# Fitting a nanobody to a RelE/ParE family toxin

The surface this nanobody covers is formed by a stretch of β-strand, the helices beside it and nearby loops. It mixes hydrophobic side chains with acidic and other polar ones, and belongs to a RelE/ParE family toxin from a type II toxin-antitoxin system.

The target sequence: MVNQGHQSIPSWIVVFSDETVLQEFNSIPIDLQASLTHVIEMIQDLGLTAVGMPYVKHVEEELWELRARAKSGIARGLYVTRSGRRVFILRVIHKKTQKLRRSDIDIARERARRVPG

The starting nanobody: DVQLVESGGGLVQAGGSLRVSCAASGRGFVLPAMGWFRQAPGKEREFVAAINHVRNRTYYADSVKGRFTISRDSAKNTVYLQMNSLKPEDTAVYYCAANEAFITKPRLKESDYDYWGQGTQVTVSS

Here is the predicted structure of the unmutated complex.
């Protein structure tokens, strides 16, 4: 039996909203980069709806966070979703505590205004 | 739309060098994976080099290792392929390719890329 569908099977993609966010990701400890990468891969492979706690958490309004843990602490990726099964990562943070700062949320919301869709 | 435009192709003597460029335009997406493929007349398109955003890892086809270097200027949304020690068998149309999705593994196949340029001709004479 061979799957001969002519349409692409819809998949989720995760993108960085700009180069600044990419630099934020590249600047966190390597173990956290690896852990956050694993969460992102799960979203792309299984879909956002299949990935839940402890990996994702609502923040406010349209804003959500991806969460990953490693020896170096916690990585957080603030994100929004857009049509076409897209996740835009707007801010990457390494925190030793659980609490997001208002400034992190404000930065992510400003960046969200510039993503398509 | 993302559009990719290659430039810098041309005629060069064997043993010479050439740098081709690929500029991305359109919406300001980050393109975490960019790469180069090439197609010689009568042959299938083949992988040449790729760069991804994770620690700026680079990957090369065995036939070009040590001679070609891929690099990226994110401020200009441009990827470069520096080609040194060129051989006549490097003659081909060189295509730029890109993907906007987060990339954690090497992207060595055509099917791994969503966006393609029109190509630039590189001809290496004896």
């Amino acid at each position: 039996m061979v799957n001969q569908g002519h349409q692409s099977i819809p998949s989720w993609i995760v993108v960085f909203s700009d180069e600044t966010v990419l630099q934020e990701f590249n600047s966190i400890p390597i173990d956290l980069q690896a852990s956050l990468t694993h969460v992102i891969e799960m979203i792309q492979d299984l879909g956002l709806t299949a990935v839940g706690m402890p990996y994702v958490k609502h923040v406010e309004e349209e804003l959500w966070e991806l969460r990953a843990r490693a020896k170096s602490g916690i990585a957080r990726g603030l994100y929004v979703t857009r049509s076409g099964r897209r996740v835009f990562i707007l801010r990457v943070i390494h925190k030793k505590t659980q609490k997001l700062r208002r400034s992190d949320i404000d930065i992510a919301r400003e960046r969200a205004r510039r993503v398509p869709g | 739309d993302v559009q990719l435009v290659e430039s810098g192709g041309g005629l060069v003597q064997a043993g010479g060098s050439l740098r081709v460029s690929c500029a991305a335009s359109g919406r300001g997406f980050v393109l975490p994976a960019m790469g180069w493929f090439r197609q010689a007349p009568g042959k299938e398109r083949e992988f040449v080099a790729a760069i991804n955003h994770v620690r700026n890892r680079t990957y090369y086809a065995d036939s070009v290792k040590g001679r070609f270097t891929i690099s990226r200027d994110s401020a200009k949304n441009t990827v470069y392929l520096q080609m040194n020690s060129l051989k006549p068998e490097d003659t081909a149309v060189y295509y730029c390719a890109a993907n906007e999705a987060f990339i954690t593994k090497p992207r060595l196949k055509e099917s791994d890329y969503d966006y393609w340029g029109q190509g630039t001709q590189v001809t290496v004479s004896s």

All structures and binding effects here are predicted by computer, not measured in a laboratory. Numbering runs sequentially along each chain rather than following an antibody scheme. Each variant is built on the best design so far, called the parent sequence. Changes are always in the nanobody, whose binding loops are CDR1, CDR2 and CDR3.

Variant 1. Arg55→Gly removes a CDR2 side chain that only grazes the target's Ile30 and Gln33. Against the parent sequence, it is predicted to make a poorer binder. No reliable pose emerges, so contacts cannot explain the loss, though glycine may leave the loop too flexible.

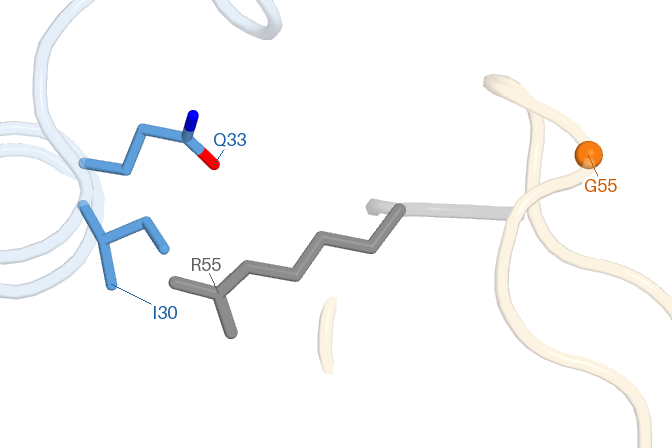
Arg55→Gly, laid onto the parent's pose near target Ile30 and Gln33, with the old side chain gray, the new residue orange and target residues blue. Throughout, dashed lines are the polar contacts of just the one model drawn; the text goes by what most predictions agree on, which may be fewer bonds.

Variant 2. His53→Arg replaces a CDR2 residue that lightly touches the target's Leu22 and Asn26. Binding is expected to increase greatly, and this becomes the parent sequence. Arg53 forms a salt bridge with target Glu19, packs against Leu22 and makes a backbone hydrogen bond to Asn26. The nanobody's Val54 and Arg55 also reach target Phe16 and Ala34, respectively. Arginine probably suits this spot because its long stem can lie along a leucine while its charged tip meets an acid.

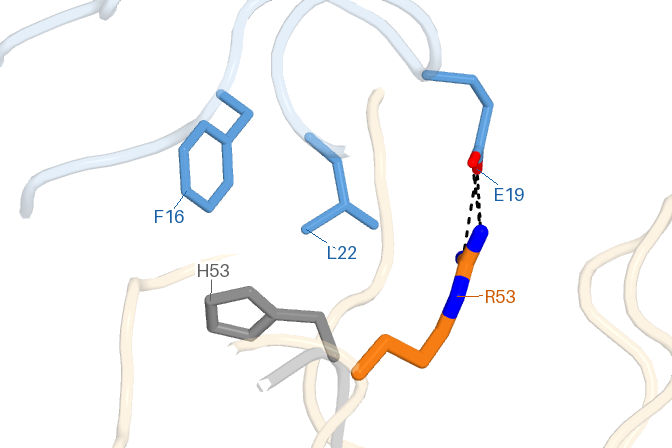
His53→Arg with target Phe16, Glu19 and Leu22.

Variant 3. Pro32→Val in CDR1 comes with Asn99→Arg, Thr104→Ser and Arg107→Gly in CDR3. Of the old residues, only Thr104 has steady contacts, resting on target Thr37 and hydrogen bonding to Glu41. The predicted advantage goes to the variant by a wide margin, and all four changes are kept. Val32 now meets target Phe16, Arg99 brushes Gln44, Ser104 keeps only the Glu41 bond, and Gly107 has no lasting partner. The nanobody's framework Arg72 regains a salt bridge to target Glu19 seen in the starting design, while the recent Val54 and Arg55 contacts disappear. Covering Phe16 may help, but no single change can take the credit.

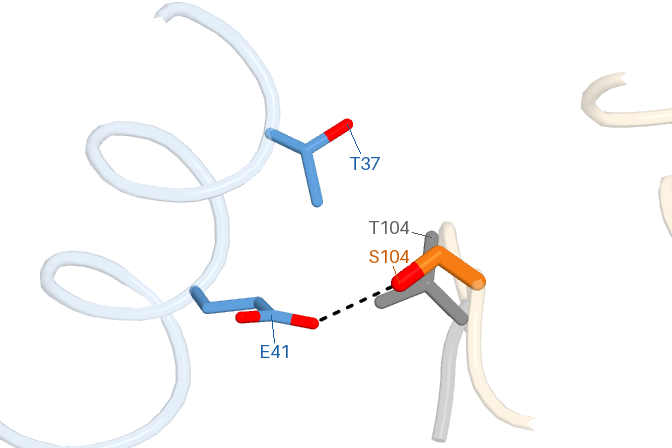
Thr104→Ser with target Thr37 and Glu41.

Variant 4. Val32→Phe enlarges a side chain resting on target Phe16. Our model suggests that this hinders recognition. Phe32 touches both Val15 and Phe16 of the target, and its CDR1 neighbours gain contacts too. The contacts do not explain the decline; perhaps accommodating the ring strains the loop.

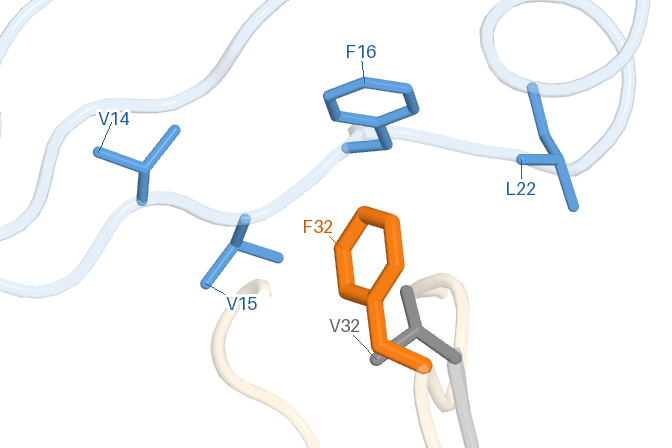
Val32→Phe with target Val14, Val15, Phe16 and Leu22.

Variant 5. Lys109→Arg alters a CDR3 residue with no lasting target contact. The prediction is essentially no change, so lysine stays. Arginine finds no partner either, which fits a swap that preserves charge outside the interface.

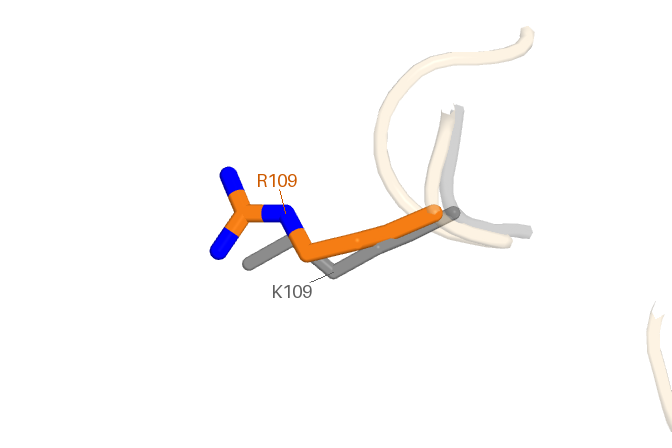
Lys109→Arg, with no target residue close enough to draw.

Variant 6. This combines Val30→Trp, Arg53→Phe, Phe102→Ile and Ser104→Thr. On the target, Val30 covers Phe16, Asp18, Glu19 and Leu22, Arg53 pairs with Glu19, and Ser104 bonds to Glu41. Phe102, in CDR3, sits among target Val14, Phe16, Phe25, Thr37 and Ile40. The result is predicted to be a far poorer binder than the parent sequence. Trp30 loses Phe16 and Leu22, Phe53 loses the salt bridge and Leu22, Ile102 gains Val15 but loses Phe25 and Thr37, and Thr104 trades its hydrogen bond for contact with Thr37. Any of these losses could contribute.

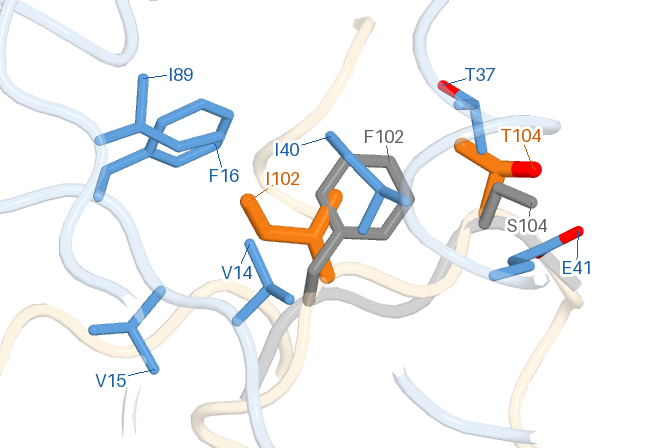
Phe102→Ile and Ser104→Thr with target Val14, Val15, Phe16, Thr37, Ile40 and Glu41.

Variant 7. Val32→Pro, Arg53→Leu, Arg99→Asn and Glu110→Pro arrive together. Val32 lies on target Phe16, Arg53 bridges to Glu19, Arg99 skims Gln44, and Glu110 in CDR3 has no steady partner. Binding is expected to decrease. Leu53 holds on to target Leu22 and Asn26 but cannot form the salt bridge, and the other three make no stable contact. The lost charge pair and reduced cover of Phe16 are plausible causes.

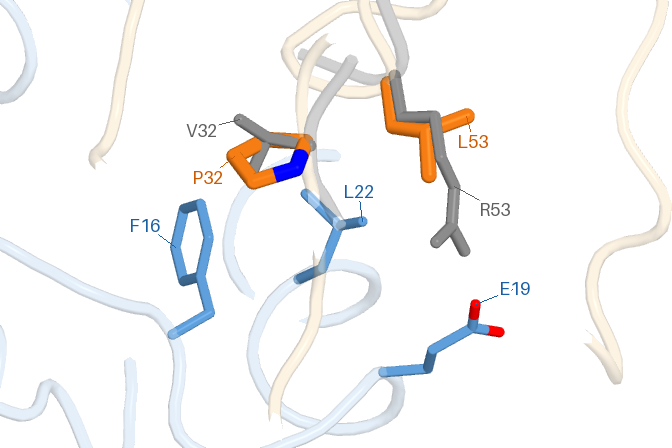
Arg53→Leu and Val32→Pro with target Phe16, Glu19 and Leu22.

Variant 8. Arg55→Val shortens a residue that by now makes a backbone hydrogen bond to target Asn26. In predicted binding the variant has the advantage, and it becomes the parent sequence. Val55 has no steady target contact, so the interface offers no direct explanation. Since glycine fared worse here in the starting design, a β-branched side chain may help by restraining CDR2.

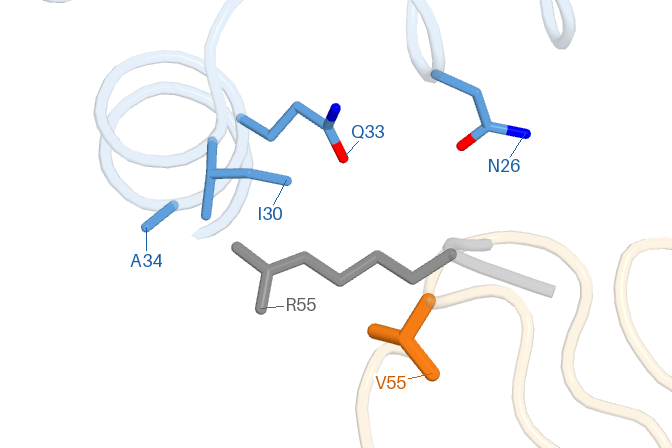
Arg55→Val with target Asn26, Ile30, Gln33 and Ala34.

Variant 9. Val30→Trp, now alone, changes the CDR1 residue lying against target Phe16, Asp18, Glu19 and Leu22. The model suggests that it severely hinders recognition. Trp30 gains target Ser17 but loses Leu22, and the nanobody's Phe29 comes away from target Phe88 and Pro116. The indole is probably too bulky for this site and displaces the loop.

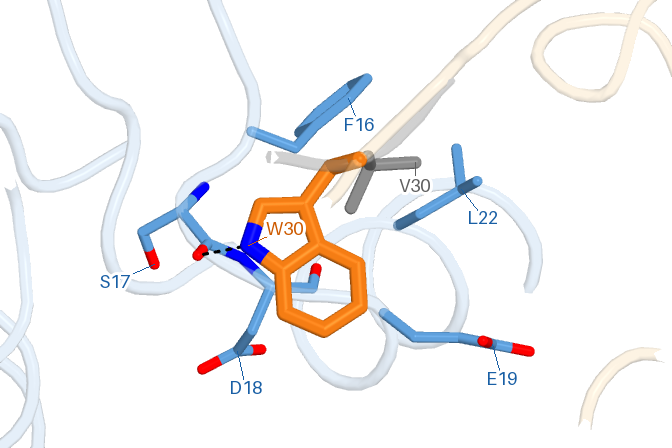
Val30→Trp with target Phe16, Ser17, Asp18, Glu19 and Leu22.

Variant 10. Phe29→Leu replaces the CDR1 ring that leans on target Phe88 and Pro116. The computed result is about level with the parent sequence, which is retained. Leu29 gives up both contacts and merely grazes target Glu19. That packing seems to contribute little, so its loss alone is unlikely to explain the previous variant.

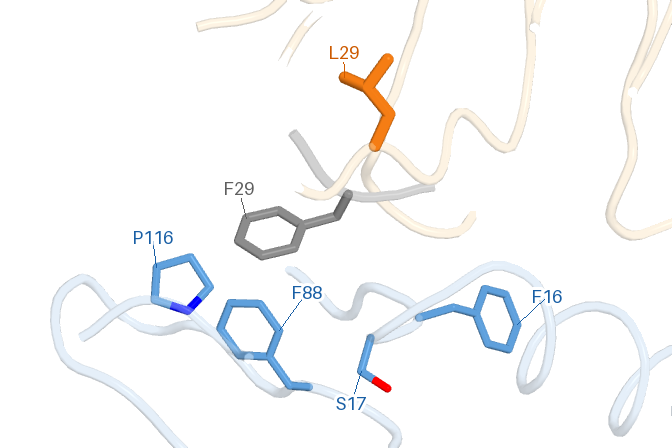
Phe29→Leu with target Phe16, Ser17, Phe88 and Pro116.

Variant 11. The changes are Val30→Asn, Val54→Asn, Asn56→Ser and Glu100→Arg. Val30 covers the patch around target Phe16 and Val54 now rests on Phe25, while Asn56 brushes target Asn26 and Glu100 skims Val14 and Val15. Together they are predicted to leave a much poorer binder. There is no dependable pose to inspect, but making two hydrophobic contact residues polar is a possible cause.

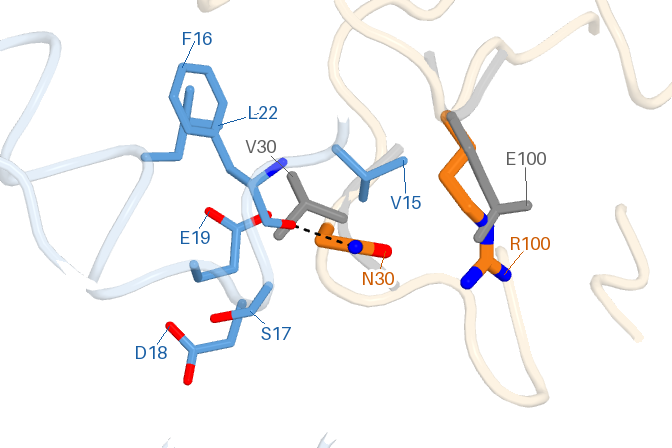
Val30→Asn and Glu100→Arg with target Val15 through Glu19 and Leu22.

Variant 12. Arg53→Asn changes only the residue that engages target Glu19, Leu22 and Asn26. Binding is expected to fall relative to the parent sequence. Asn53 has no salt bridge and scarcely reaches Leu22 and Asn26, much like the original histidine. This supports the idea that the position needs both length and positive charge.

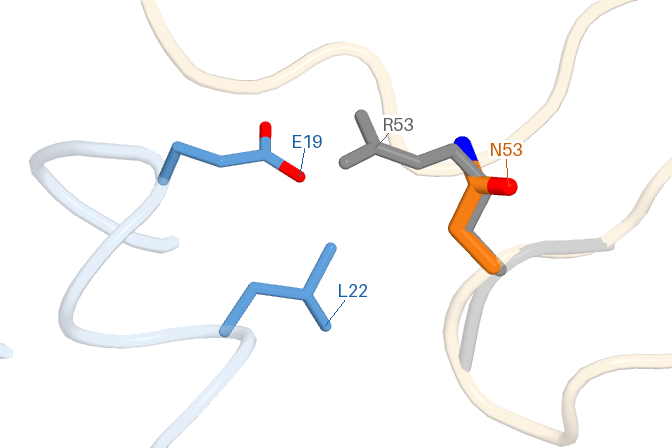
Arg53→Asn with target Glu19 and Leu22.

Variant 13. Val32→Pro, Arg53→Leu and Arg99→Asn return, this time with Ser104→Thr. The old residues' target partners include Phe16, Glu19, Gln44 (faintly) and Glu41, respectively. The predicted comparison strongly favors the parent sequence. Pro32 and Asn99 lack steady contacts, Leu53 retains only target Leu22, and the nanobody's Val54 leaves target Phe25, although Thr104 keeps the Glu41 bond. A looser fit across CDR1 and CDR2 may be responsible.

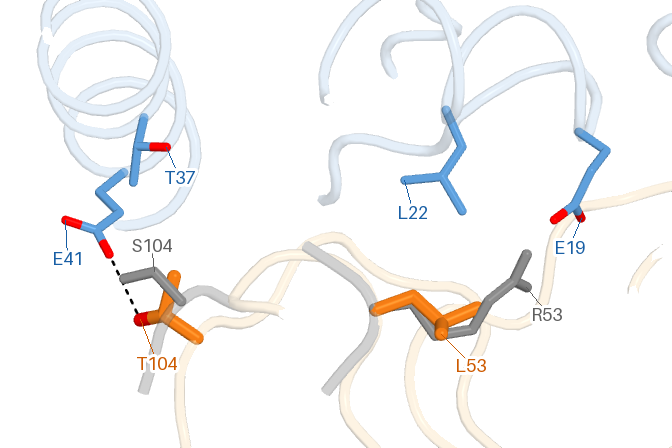
Arg53→Leu and Ser104→Thr with target Glu19, Leu22, Thr37 and Glu41.

Variant 14. Arg53→Asn and Val54→Ala in CDR2 join Ala101→Gln and Ile103→Leu in CDR3. Arg53 pairs with target Glu19, Val54 touches Phe25, Ala101 touches Ile13, and Ile103 has no stable partner. Our model suggests that recognition suffers greatly. Asn53 keeps only the backbone bond to target Asn26, and Ala54 makes just glancing contacts. Gln101 adds target Gln44, while Leu103 remains unengaged. The drop exceeds that for Arg53→Asn alone, so the other changes probably add a cost, perhaps through weaker packing on Phe25.

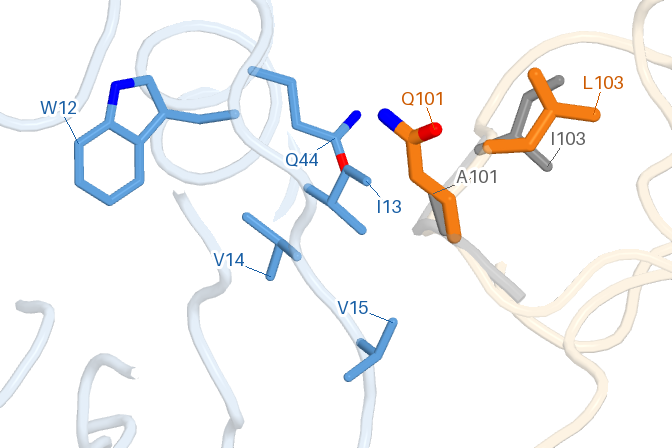
Ala101→Gln and Ile103→Leu with target Trp12, Ile13, Val14, Val15 and Gln44.

Variant 15. Phe29→Tyr adds a hydroxyl to the ring beside target Phe88 and Pro116. The prediction shows no real change, and phenylalanine stays. Tyr29 preserves both contacts; taken with the leucine result, this suggests a tolerant position.

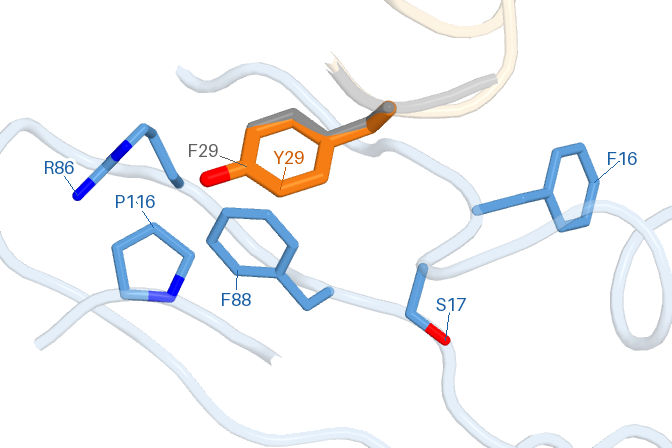
Phe29→Tyr with target Phe16, Ser17, Arg86, Phe88 and Pro116.

Variant 16. Phe102→Leu replaces the ring seated among target Val14, Phe16, Phe25, Thr37 and Ile40. It is predicted to make a poorer binder than the parent sequence. Leu102 keeps the backbone hydrogen bonds to target Val14 and Gln44 and packs against Val15, Phe16 and Ile40, but loses the packing on Val14, Phe25 and Thr37. Like isoleucine earlier, it appears too small to span the space between strand and helices.

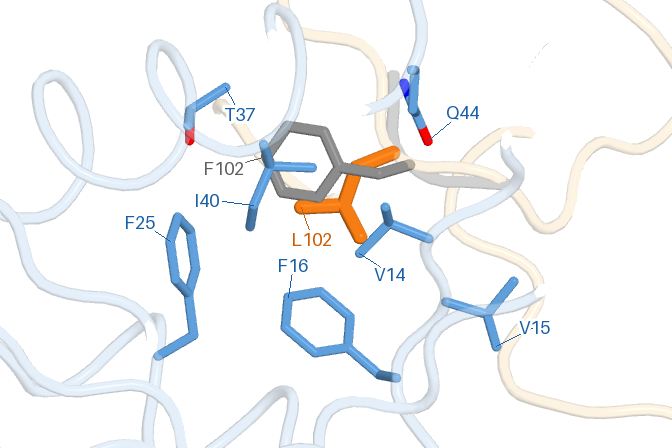
Phe102→Leu with target Val14, Val15, Phe16, Phe25, Thr37, Ile40 and Gln44.

The best design overall is variant 8, carrying Pro32→Val, His53→Arg, Arg55→Val, Asn99→Arg, Thr104→Ser and Arg107→Gly. It is predicted to bind far better than the starting nanobody, with a confidently modelled interface.

Its sequence: DVQLVESGGGLVQAGGSLRVSCAASGRGFVLVAMGWFRQAPGKEREFVAAINRVVNRTYYADSVKGRFTISRDSAKNTVYLQMNSLKPEDTAVYYCAAREAFISKPGLKESDYDYWGQGTQVTVSS

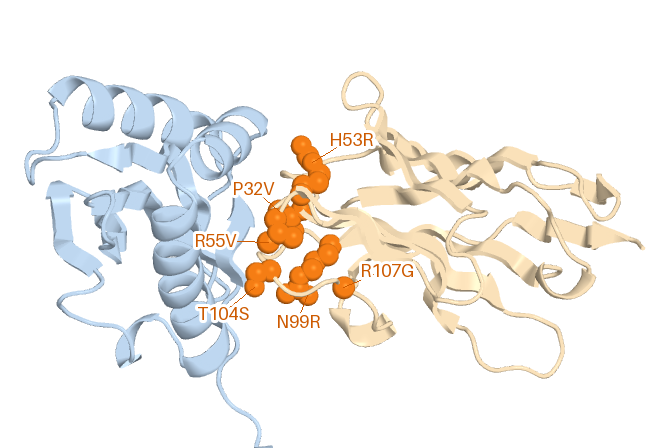
The final complex, with the target pale blue, the nanobody pale orange and side chains that differ from the start as orange spheres.

The predictions favor a binder that covers the target's hydrophobic patch around Phe16 and pairs with the acids nearby. The clearest preferences are arginine at nanobody position 53, reaching past target Leu22 to Glu19; phenylalanine at 102, spanning strand and helices; and compact valines at 30 and 32, against target Phe16. Valine is also favored at 55, possibly for loop shape. In supporting contacts, none tested alone, nanobody Val54 meets target Phe25, Ala101 meets Ile13, Arg72 pairs with Glu19, and Ser104 bonds to Glu41.

Nanobody positions 29 and 109 appear to tolerate similar side chains. The predictions argue against bulky rings at 30 or 32, glycine at 55, a shorter, uncharged residue at 53, and a smaller aliphatic side chain at 102.